Scientist: What surface of the target does this binder cover?

Colleague: A stretch of loops and neighbouring helices on a protein-tyrosine-phosphatase from an unclassified Campylobacter, where exposed tyrosines sit alongside a methionine and several lysines. All structures and binding changes here come from computation, not from lab measurement.

Scientist: The target's sequence is: MKKICFVCLGNICRSPMAEFVMKNLAQKYGLNDKLSITSAGTAGYHDGEDMDKRTKKKLSEKGINVTHFISKKLTQKLCDESELILVMDKMNYKAVQSNFKGLENKLFYLLDFCENTDKEIPDPYYTNTFEECHELILKACEGLCKHLQQEL

Our starting design, a 67-residue minibinder, is: GEREEADREFERVEPRLLQLKDPAFDPGDPELLELWREHQKRTYRAAKRRFGGTPEEIAEFLIEHPP

Computed backbone of the complex, before any changes:
Amino acid sequence: MKKICFVCLGNICRSPMAEFVMKNLAQKYGLNDKLSITSAGTAGYHDGEDMDKRTKKKLSEKGINVTHFISKKLTQKLCDESELILVMDKMNYKAVQSNFKGLENKLFYLLDFCENTDKEIPDPYYTNTFEECHELILKACEGLCKHLQQEL
Amino acid sequence: GEREEADREFERVEPRLLQLKDPAFDPGDPELLELWREHQKRTYRAAKRRFGGTPEEIAEFLIEHPP
Repeated sequence: MKKICFVCLGNICRSPMAEFVMKNLAQKYGLNDKLSITSAGTAGYHDGEDMDKRTKKKLSEKGINVTHFISKKLTQKLCDESELILVMDKMNYKAVQSNFKGLENKLFYLLDFCENTDKEIPDPYYTNTFEECHELILKACEGLCKHLQQEL
Repeated sequence: GEREEADREFERVEPRLLQLKDPAFDPGDPELLELWREHQKRTYRAAKRRFGGTPEEIAEFLIEHPP
């Protein structure tokens, strides 16, 4: 079972969206029994809270139901348990790199898994850019699934 | 222009926004601090564009509603 952890700042917008998009794609790509998929935040602002309502709404619009989710801060234990840690932007990357160990060959930008000139998925919290965020996440998660099919 | 005005306003309220630093961002790492500042500046511009208000009102809103 390959464990994948998506990471953003607050674990209420980008990384929960990535978690559930990836769970949905894993079923479609025949990877559901091979992957364990979770998400976390570099900050604990929202620990114990649900994802942002707009995140949940966007997922629902795309046919993805979220039955439960609880925001959590990234821990060293979760880093150790994960085989891939996939961050959304440079601030996430530096924060994970600076605060955790044992990250060799684990830490990547999510957008490393698709062709894109930018490595960052902008935070939609105040820009309200949830459709654009979903488009980038979907593109990268599709590339990730194709990569994993070749390796698993 | 509009961006430059927002950036000057941000500079005025930035000390208040430093309250939003997660302890994980306060290890004495100048690169992480700069990335945090750039994130806060983008957040300020977005909040100003969407909600308006005085710089102080925007700063208080961001403190109460962290991303």

How do they fit together?

Colleague: In the model, the binder's first loop reaches target Ala43, Gly44 and Lys73. Its second helix runs from target Lys94 and Met91 to Tyr126, while its third helix and tail gather around Tyr126, Tyr125 and Tyr45. Each design is compared with the reference, meaning the best one so far.

Scientist: Can D22E/P66I be regarded as beneficial for engaging the target?

Colleague: No, it is predicted to be detrimental. In the reference, the binder's loop residue Asp22 rests on target Ala43, hydrogen-bonds to the Gly44 backbone and forms a salt bridge with Lys73. Pro66, in the tail, lies against target Tyr45 and makes a backbone hydrogen bond to His46. The variant has no reliable placement. Glutamate may overreach, or isoleucine may loosen the tail, but the swaps can't be separated.

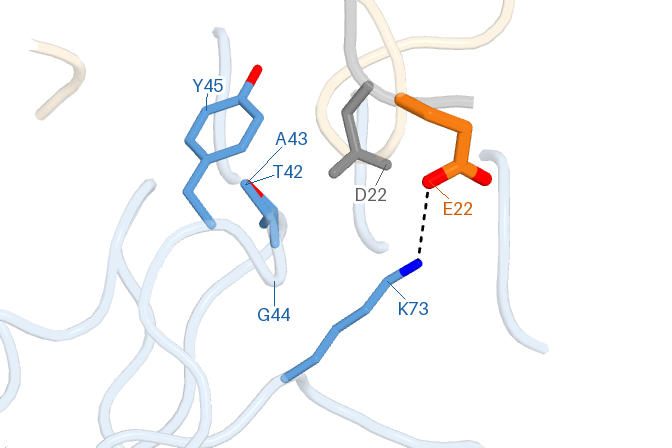
D22E near target Ala43, Gly44 and Lys73, with the old side chain gray, the new one orange and target residues blue. Dashes in these pictures mark polar contacts in a single prediction; only those that persist from model to model count as bonds in the text.

Scientist: How's binding affected by P67A?

Colleague: It isn't, really, in the prediction. The binder's terminal Pro67 touches target Leu9, Tyr125 and Tyr126. Alanine gives up Leu9, keeps the tyrosines and adds a backbone hydrogen bond to Tyr126. Elsewhere, binder Phe25 leaves target Ala95, and binder Phe51 leaves Tyr126. The ring seems dispensable here, and the reference stays.

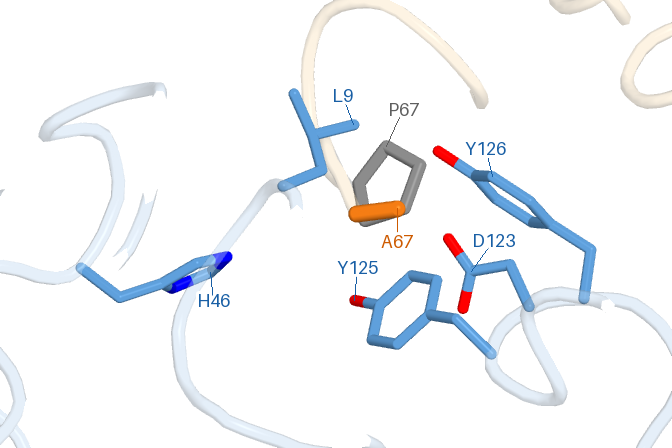
P67A beside target Leu9, Tyr125 and Tyr126.

Scientist: What's your best estimate of whether P66M strengthens, weakens or preserves binding?

Colleague: Weakens it greatly, by this estimate. Proline's contacts with target Tyr45 and His46 give way to a complex the model can't place with confidence. Methionine is hydrophobic too, but flexible, so I infer that proline's rigid ring holds the tail in a useful shape.

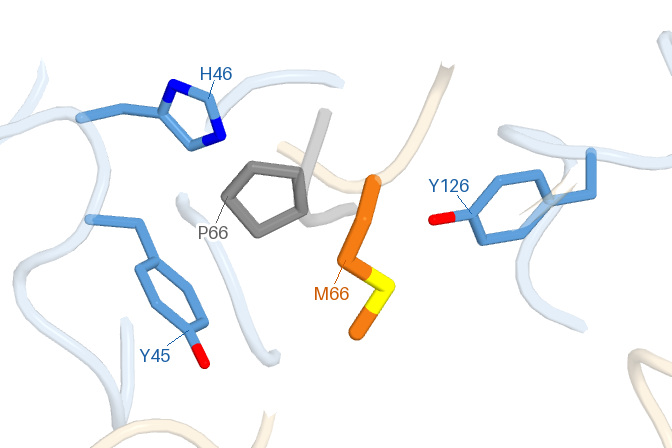
P66M beside target Tyr45, His46 and Tyr126.

Scientist: Tell me plainly whether E31Y helps or harms.

Colleague: Harms, and the predicted loss is large. Glu31, in the binder's second helix, lies along target Lys94 and forms a salt bridge with it. Tyrosine adds bulk and removes the negative charge, and no dependable binding arrangement emerges. That charge pairing probably matters.

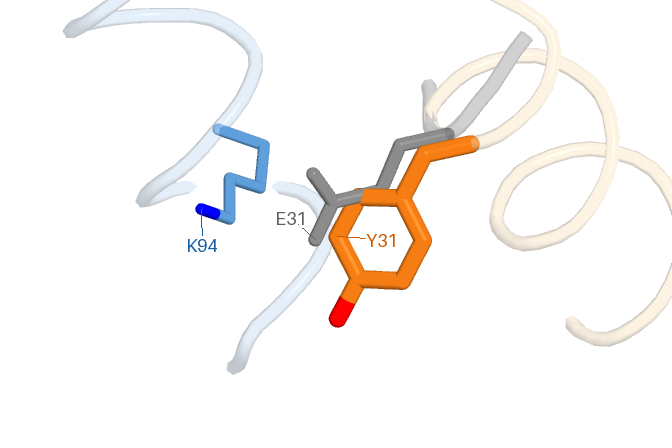
E31Y next to target Lys94.

Scientist: Does K21N/P66V disrupt association with the target?

Colleague: Yes, predicted association is severely disrupted. The binder's loop residue Lys21 only grazes target Tyr45, whereas Pro66 sits against it. The variant's position is too uncertain to read new contacts. Losing proline is the likelier cause, given P66M, though the asparagine may contribute.

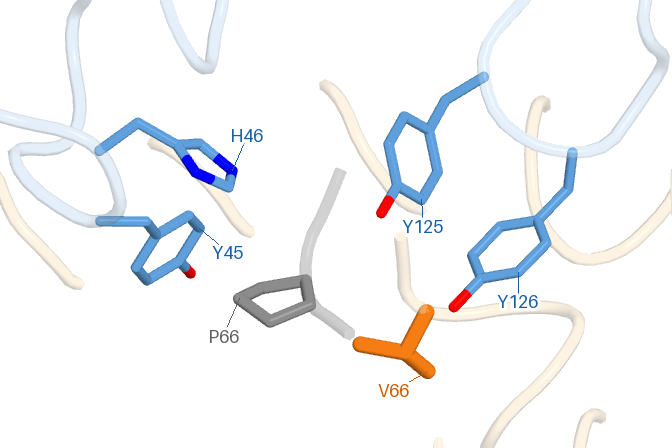
P66V near target Tyr45 and His46, with the variant laid onto the earlier design's pose.

Scientist: Would A46K/F61Y count as beneficial?

Colleague: No, it is expected to be detrimental. Ala46, in the binder's second helix, fits against target Tyr126 and Thr127, and Phe61, in the third, also touches Tyr126. Both swaps add size and polarity around that ring, and the model finds no convincing fit. This pair alone can't tell us which is responsible.

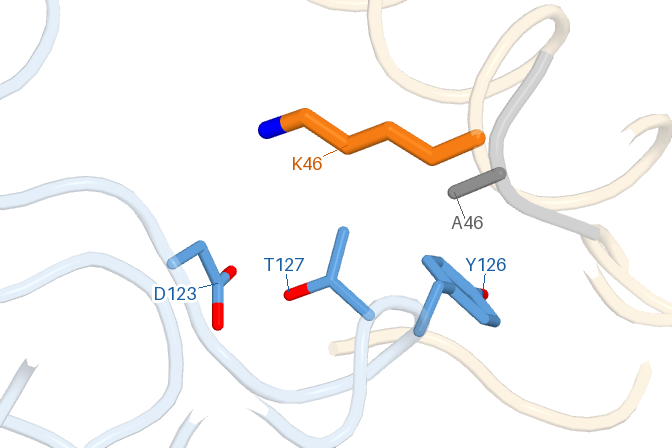
A46K near target Asp123, Tyr126 and Thr127.

Scientist: And how's binding affected by A46K alone?

Colleague: Negatively, the model says. Lysine keeps alanine's contact with target Thr127 but loses Tyr126. Binder Phe51 also comes off Tyr126, although binder His65 gains Tyr125. A long, charged side chain seems to suit this close approach poorly, which could explain the previous result too. The starting design remains the reference.

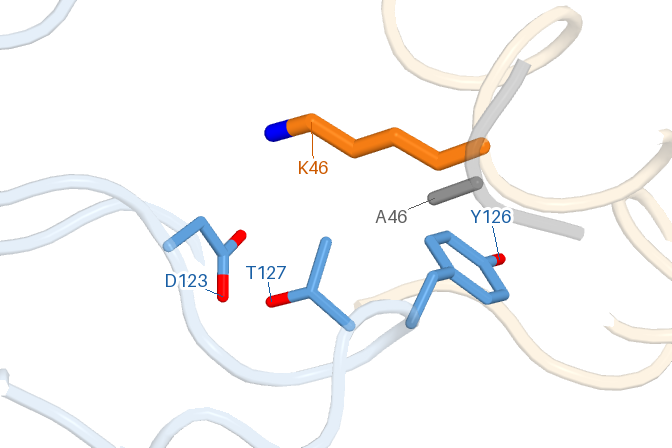
The single swap A46K with target Asp123, Tyr126 and Thr127.

Scientist: Would you estimate that W36M/H39G strengthens, weakens or preserves binding?

Colleague: Weakens it sharply, by this estimate. Trp36 and His39, in the binder's second helix, both press on target Met91. With their rings gone, no trustworthy complex is predicted. Less cover for the hydrophobic methionine could explain that, as could glycine destabilising the helix.

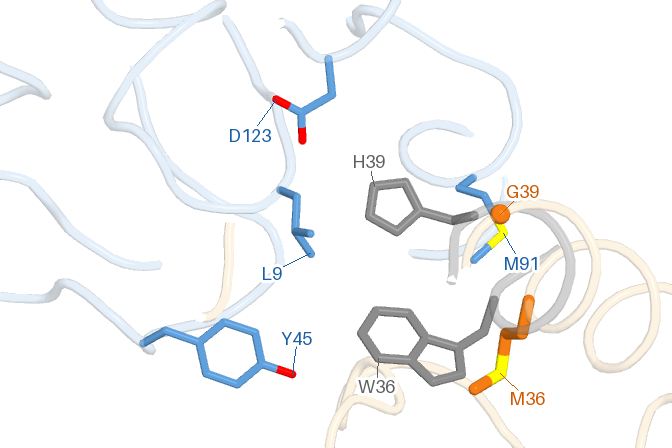
W36M/H39G around target Leu9, Tyr45, Met91 and Asp123.

Scientist: Plainly, does W36F/P67S help or harm?

Colleague: Helps, with a large predicted gain. Binder Phe36 keeps tryptophan's contact with target Met91, and binder His39 now reaches Leu9. Ser67 gives up proline's Leu9 contact but stays against target Tyr125 and Tyr126, adding a hydrogen bond to Asp123 and a backbone one to His46. A hydroxyl suits an aspartate neighbour, and the smaller ring may settle better, but neither swap is tested alone. This becomes the reference, carrying both forward.

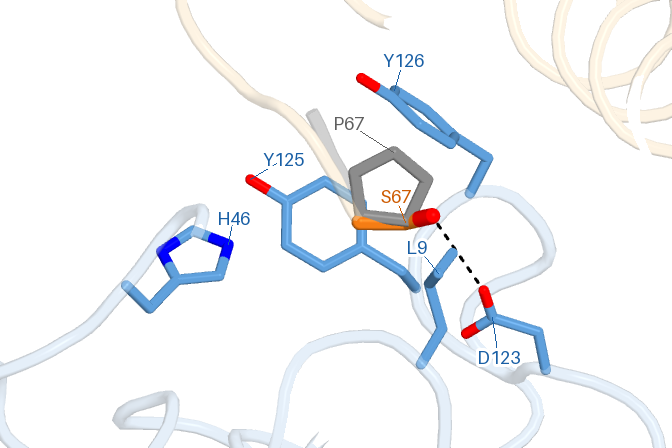
P67S among target Leu9, His46, Asp123, Tyr125 and Tyr126.

Scientist: Does A24E disrupt association?

Colleague: Yes, it is disrupted in the prediction. The binder's loop residue Ala24 makes a backbone hydrogen bond to target Asn99, which glutamate trades for a salt bridge with Lys73. Next door, binder Phe25 leaves target Met91 and picks up Thr42, Lys73 and Asn99. The loop appears to shift, and the new charge pair apparently doesn't repay that.

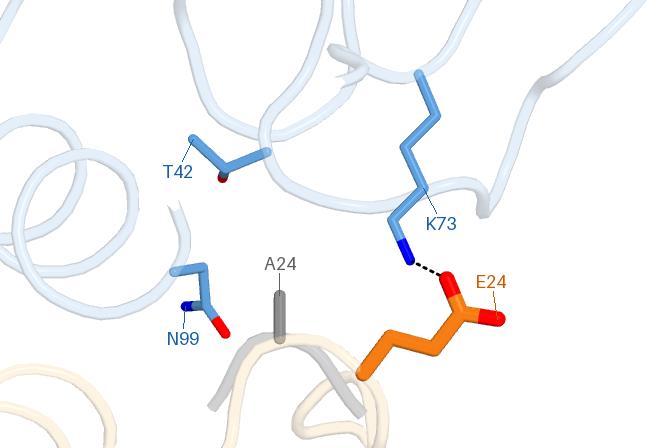
A24E with target Thr42, Lys73 and Asn99.

Scientist: Can A24Q/R50E be regarded as beneficial?

Colleague: No, it is computed to be detrimental. Binder Gln24 keeps the bond to target Asn99, touches Lys73 and hydrogen-bonds to the Leu74 backbone. Arg50, in the binder's second helix, rests on target Asn128, near the similarly charged Arg54. Glutamate removes that repulsion but only brushes Tyr126, Thr127 and Asn128. The contacts don't clearly explain the loss, and either swap could be responsible.

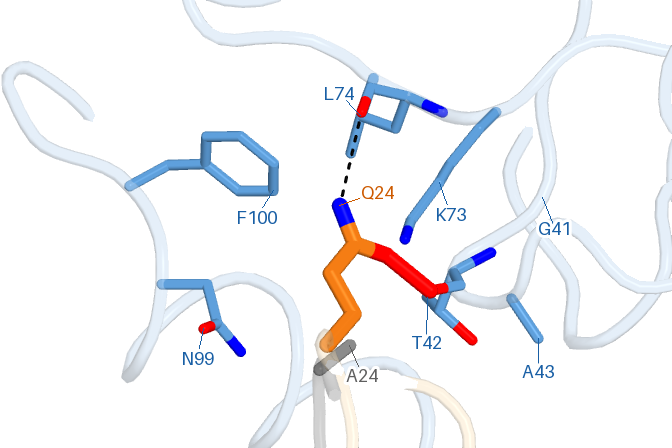
A24Q near target Lys73, Leu74 and Asn99.

Scientist: How's binding affected by L35W/F61I?

Colleague: Very negatively, as modelled. Leu35, in the binder's second helix, nestles among target Lys90, Met91 and Lys94, while binder Phe61 meets Tyr126. The variant has no well-defined docking position. Tryptophan may be too bulky, or branched isoleucine may fit Tyr126 poorly, and we can't tell which.

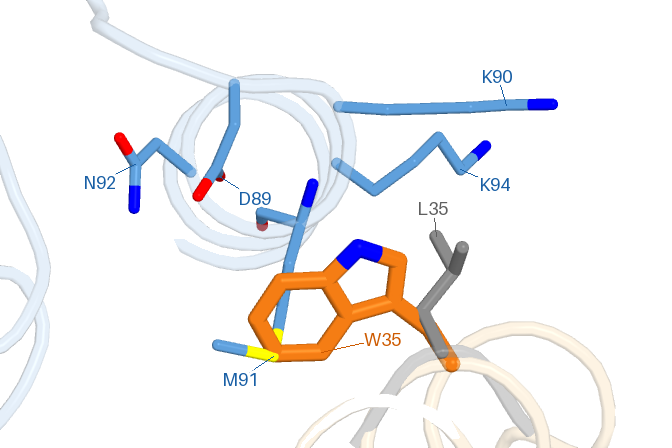
L35W near target Lys90, Met91 and Lys94, with the variant laid onto the earlier design's pose.

Scientist: What's your estimate for F61R: strengthens, weakens or preserves?

Colleague: Strengthens, by this estimate. Like phenylalanine, binder Arg61 lies against target Tyr126, and it adds a backbone hydrogen bond to that residue. Binder Ala46 also picks up contact with target Thr127. Arginine's long chain and flat, positive tip can suit an aromatic neighbour, which may explain the gain. This is the new reference, with Phe36, Arg61 and Ser67.

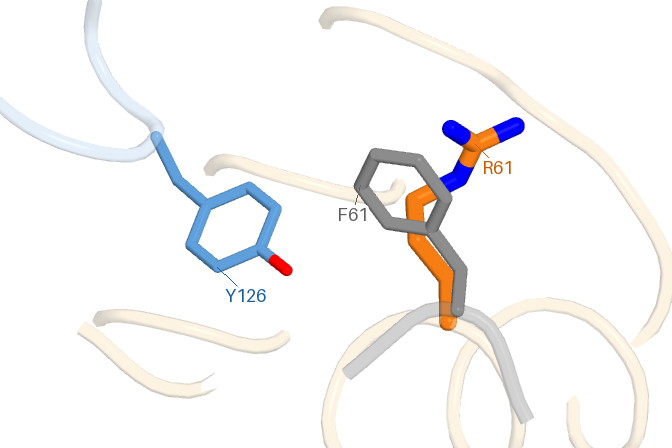
F61R beside target Tyr126.

Scientist: Tell me plainly whether T43N helps or harms.

Colleague: Neither, really, in the model. Threonine and asparagine both touch target Tyr126 from the binder's second helix. Binder His39 gains target Asp123 and binder Arg50 bonds to the Tyr126 backbone, while binder Phe25 loses Met91 and Phe51 loses Tyr126. The changes may simply balance, and Thr43 stays.

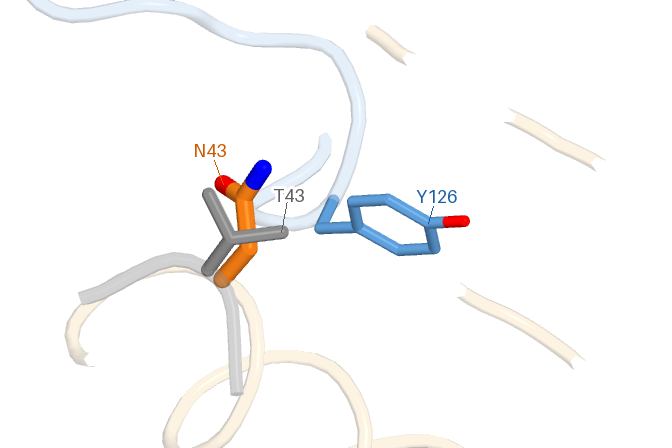
T43N beside target Tyr126.

Scientist: Does R61E/S67H disrupt association?

Colleague: Yes, the model expects it to. Binder Glu61 loses arginine's backbone bond and scarcely reaches target Tyr126. His67 keeps serine's contacts with target Asp123 and Tyr125, adding Ile12 and a hydrogen bond to His46. Binder Arg50 moves from target Asn128 to the Tyr125 backbone. I suspect the looser hold on Tyr126, though histidine's part isn't isolated.

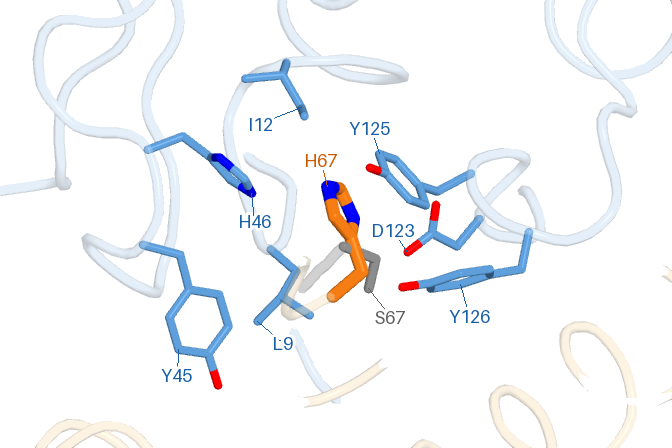
S67H among target Ile12, His46, Asp123 and Tyr125.

Scientist: Is F36A beneficial for engaging the target?

Colleague: No, the prediction is that it's detrimental. Binder Phe36 covers target Met91, which alanine hardly reaches. Aromatic rings pair well with methionine, so I infer that this position needs hydrophobic bulk, as either phenylalanine or tryptophan supplies.

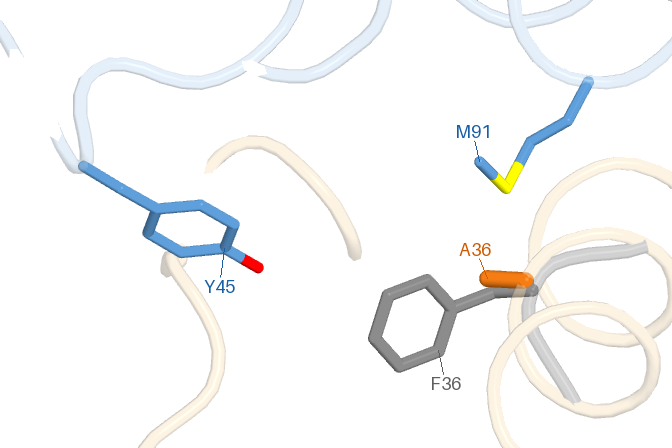
F36A near target Tyr45 and Met91.

Scientist: How's binding affected by R50G?

Colleague: It isn't, really, as computed. Glycine drops binder Arg50's contact with target Asn128 and makes no lasting one of its own, and binder Ala46 loses Thr127. Relief from the repulsion with target Arg54 may offset that, or the position may contribute little. The reference keeps arginine.

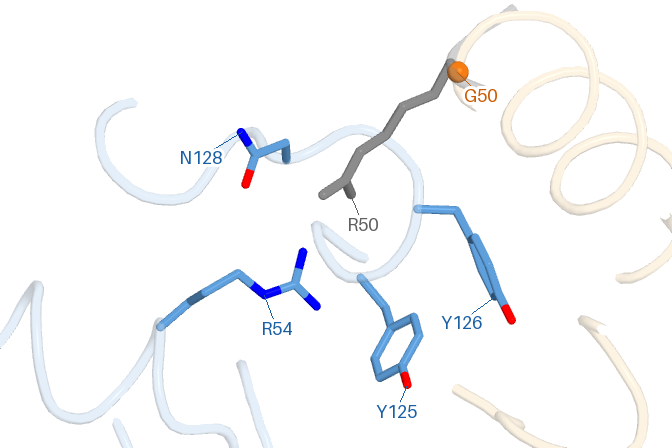
R50G near target Arg54, Tyr126 and Asn128.

Scientist: So which design is best overall?

Colleague: The one carrying W36F/F61R/P67S, which has a confidently modelled interface and is predicted to bind far better than the start. Its sequence is: GEREEADREFERVEPRLLQLKDPAFDPGDPELLELFREHQKRTYRAAKRRFGGTPEEIAERLIEHPS

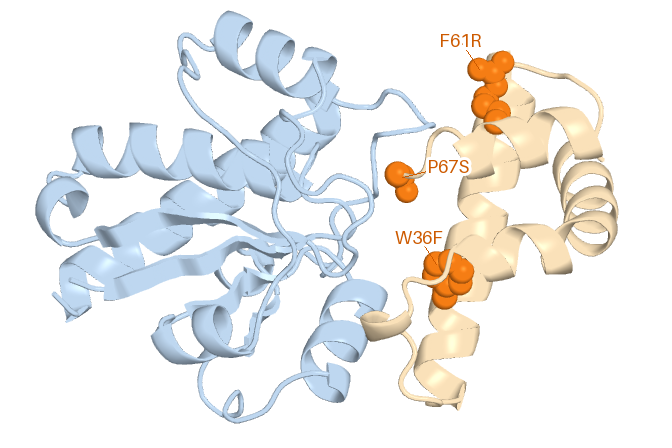
The final complex, with the target pale blue, the binder pale orange and the side chains that differ from the start as orange spheres.

Scientist: What does this target want from a binder?

Colleague: The predictions favor close packing around target Met91 and Tyr126, supported by polar contacts. For Met91, that means an aromatic residue at binder position 36, with Leu35 and His39 alongside. For Tyr126, it means a small residue at 46 and arginine at 61. They favor an acid at 31 facing target Lys94, and the best design keeps Asp22 facing Lys73. In the tail, they favor proline at 66 against target Tyr45, followed by serine bonding to Asp123, though serine's benefit is only seen together with Phe36.

Positions 43 and 50 look more tolerant, accepting asparagine and glycine respectively. The predictions argue against replacing Pro66, removing the charge at 31, shrinking 36 to alanine, or lengthening Ala24 or Ala46. A new salt bridge or hydrogen bond is no guarantee of better predicted binding, especially if existing packing shifts to make room for it.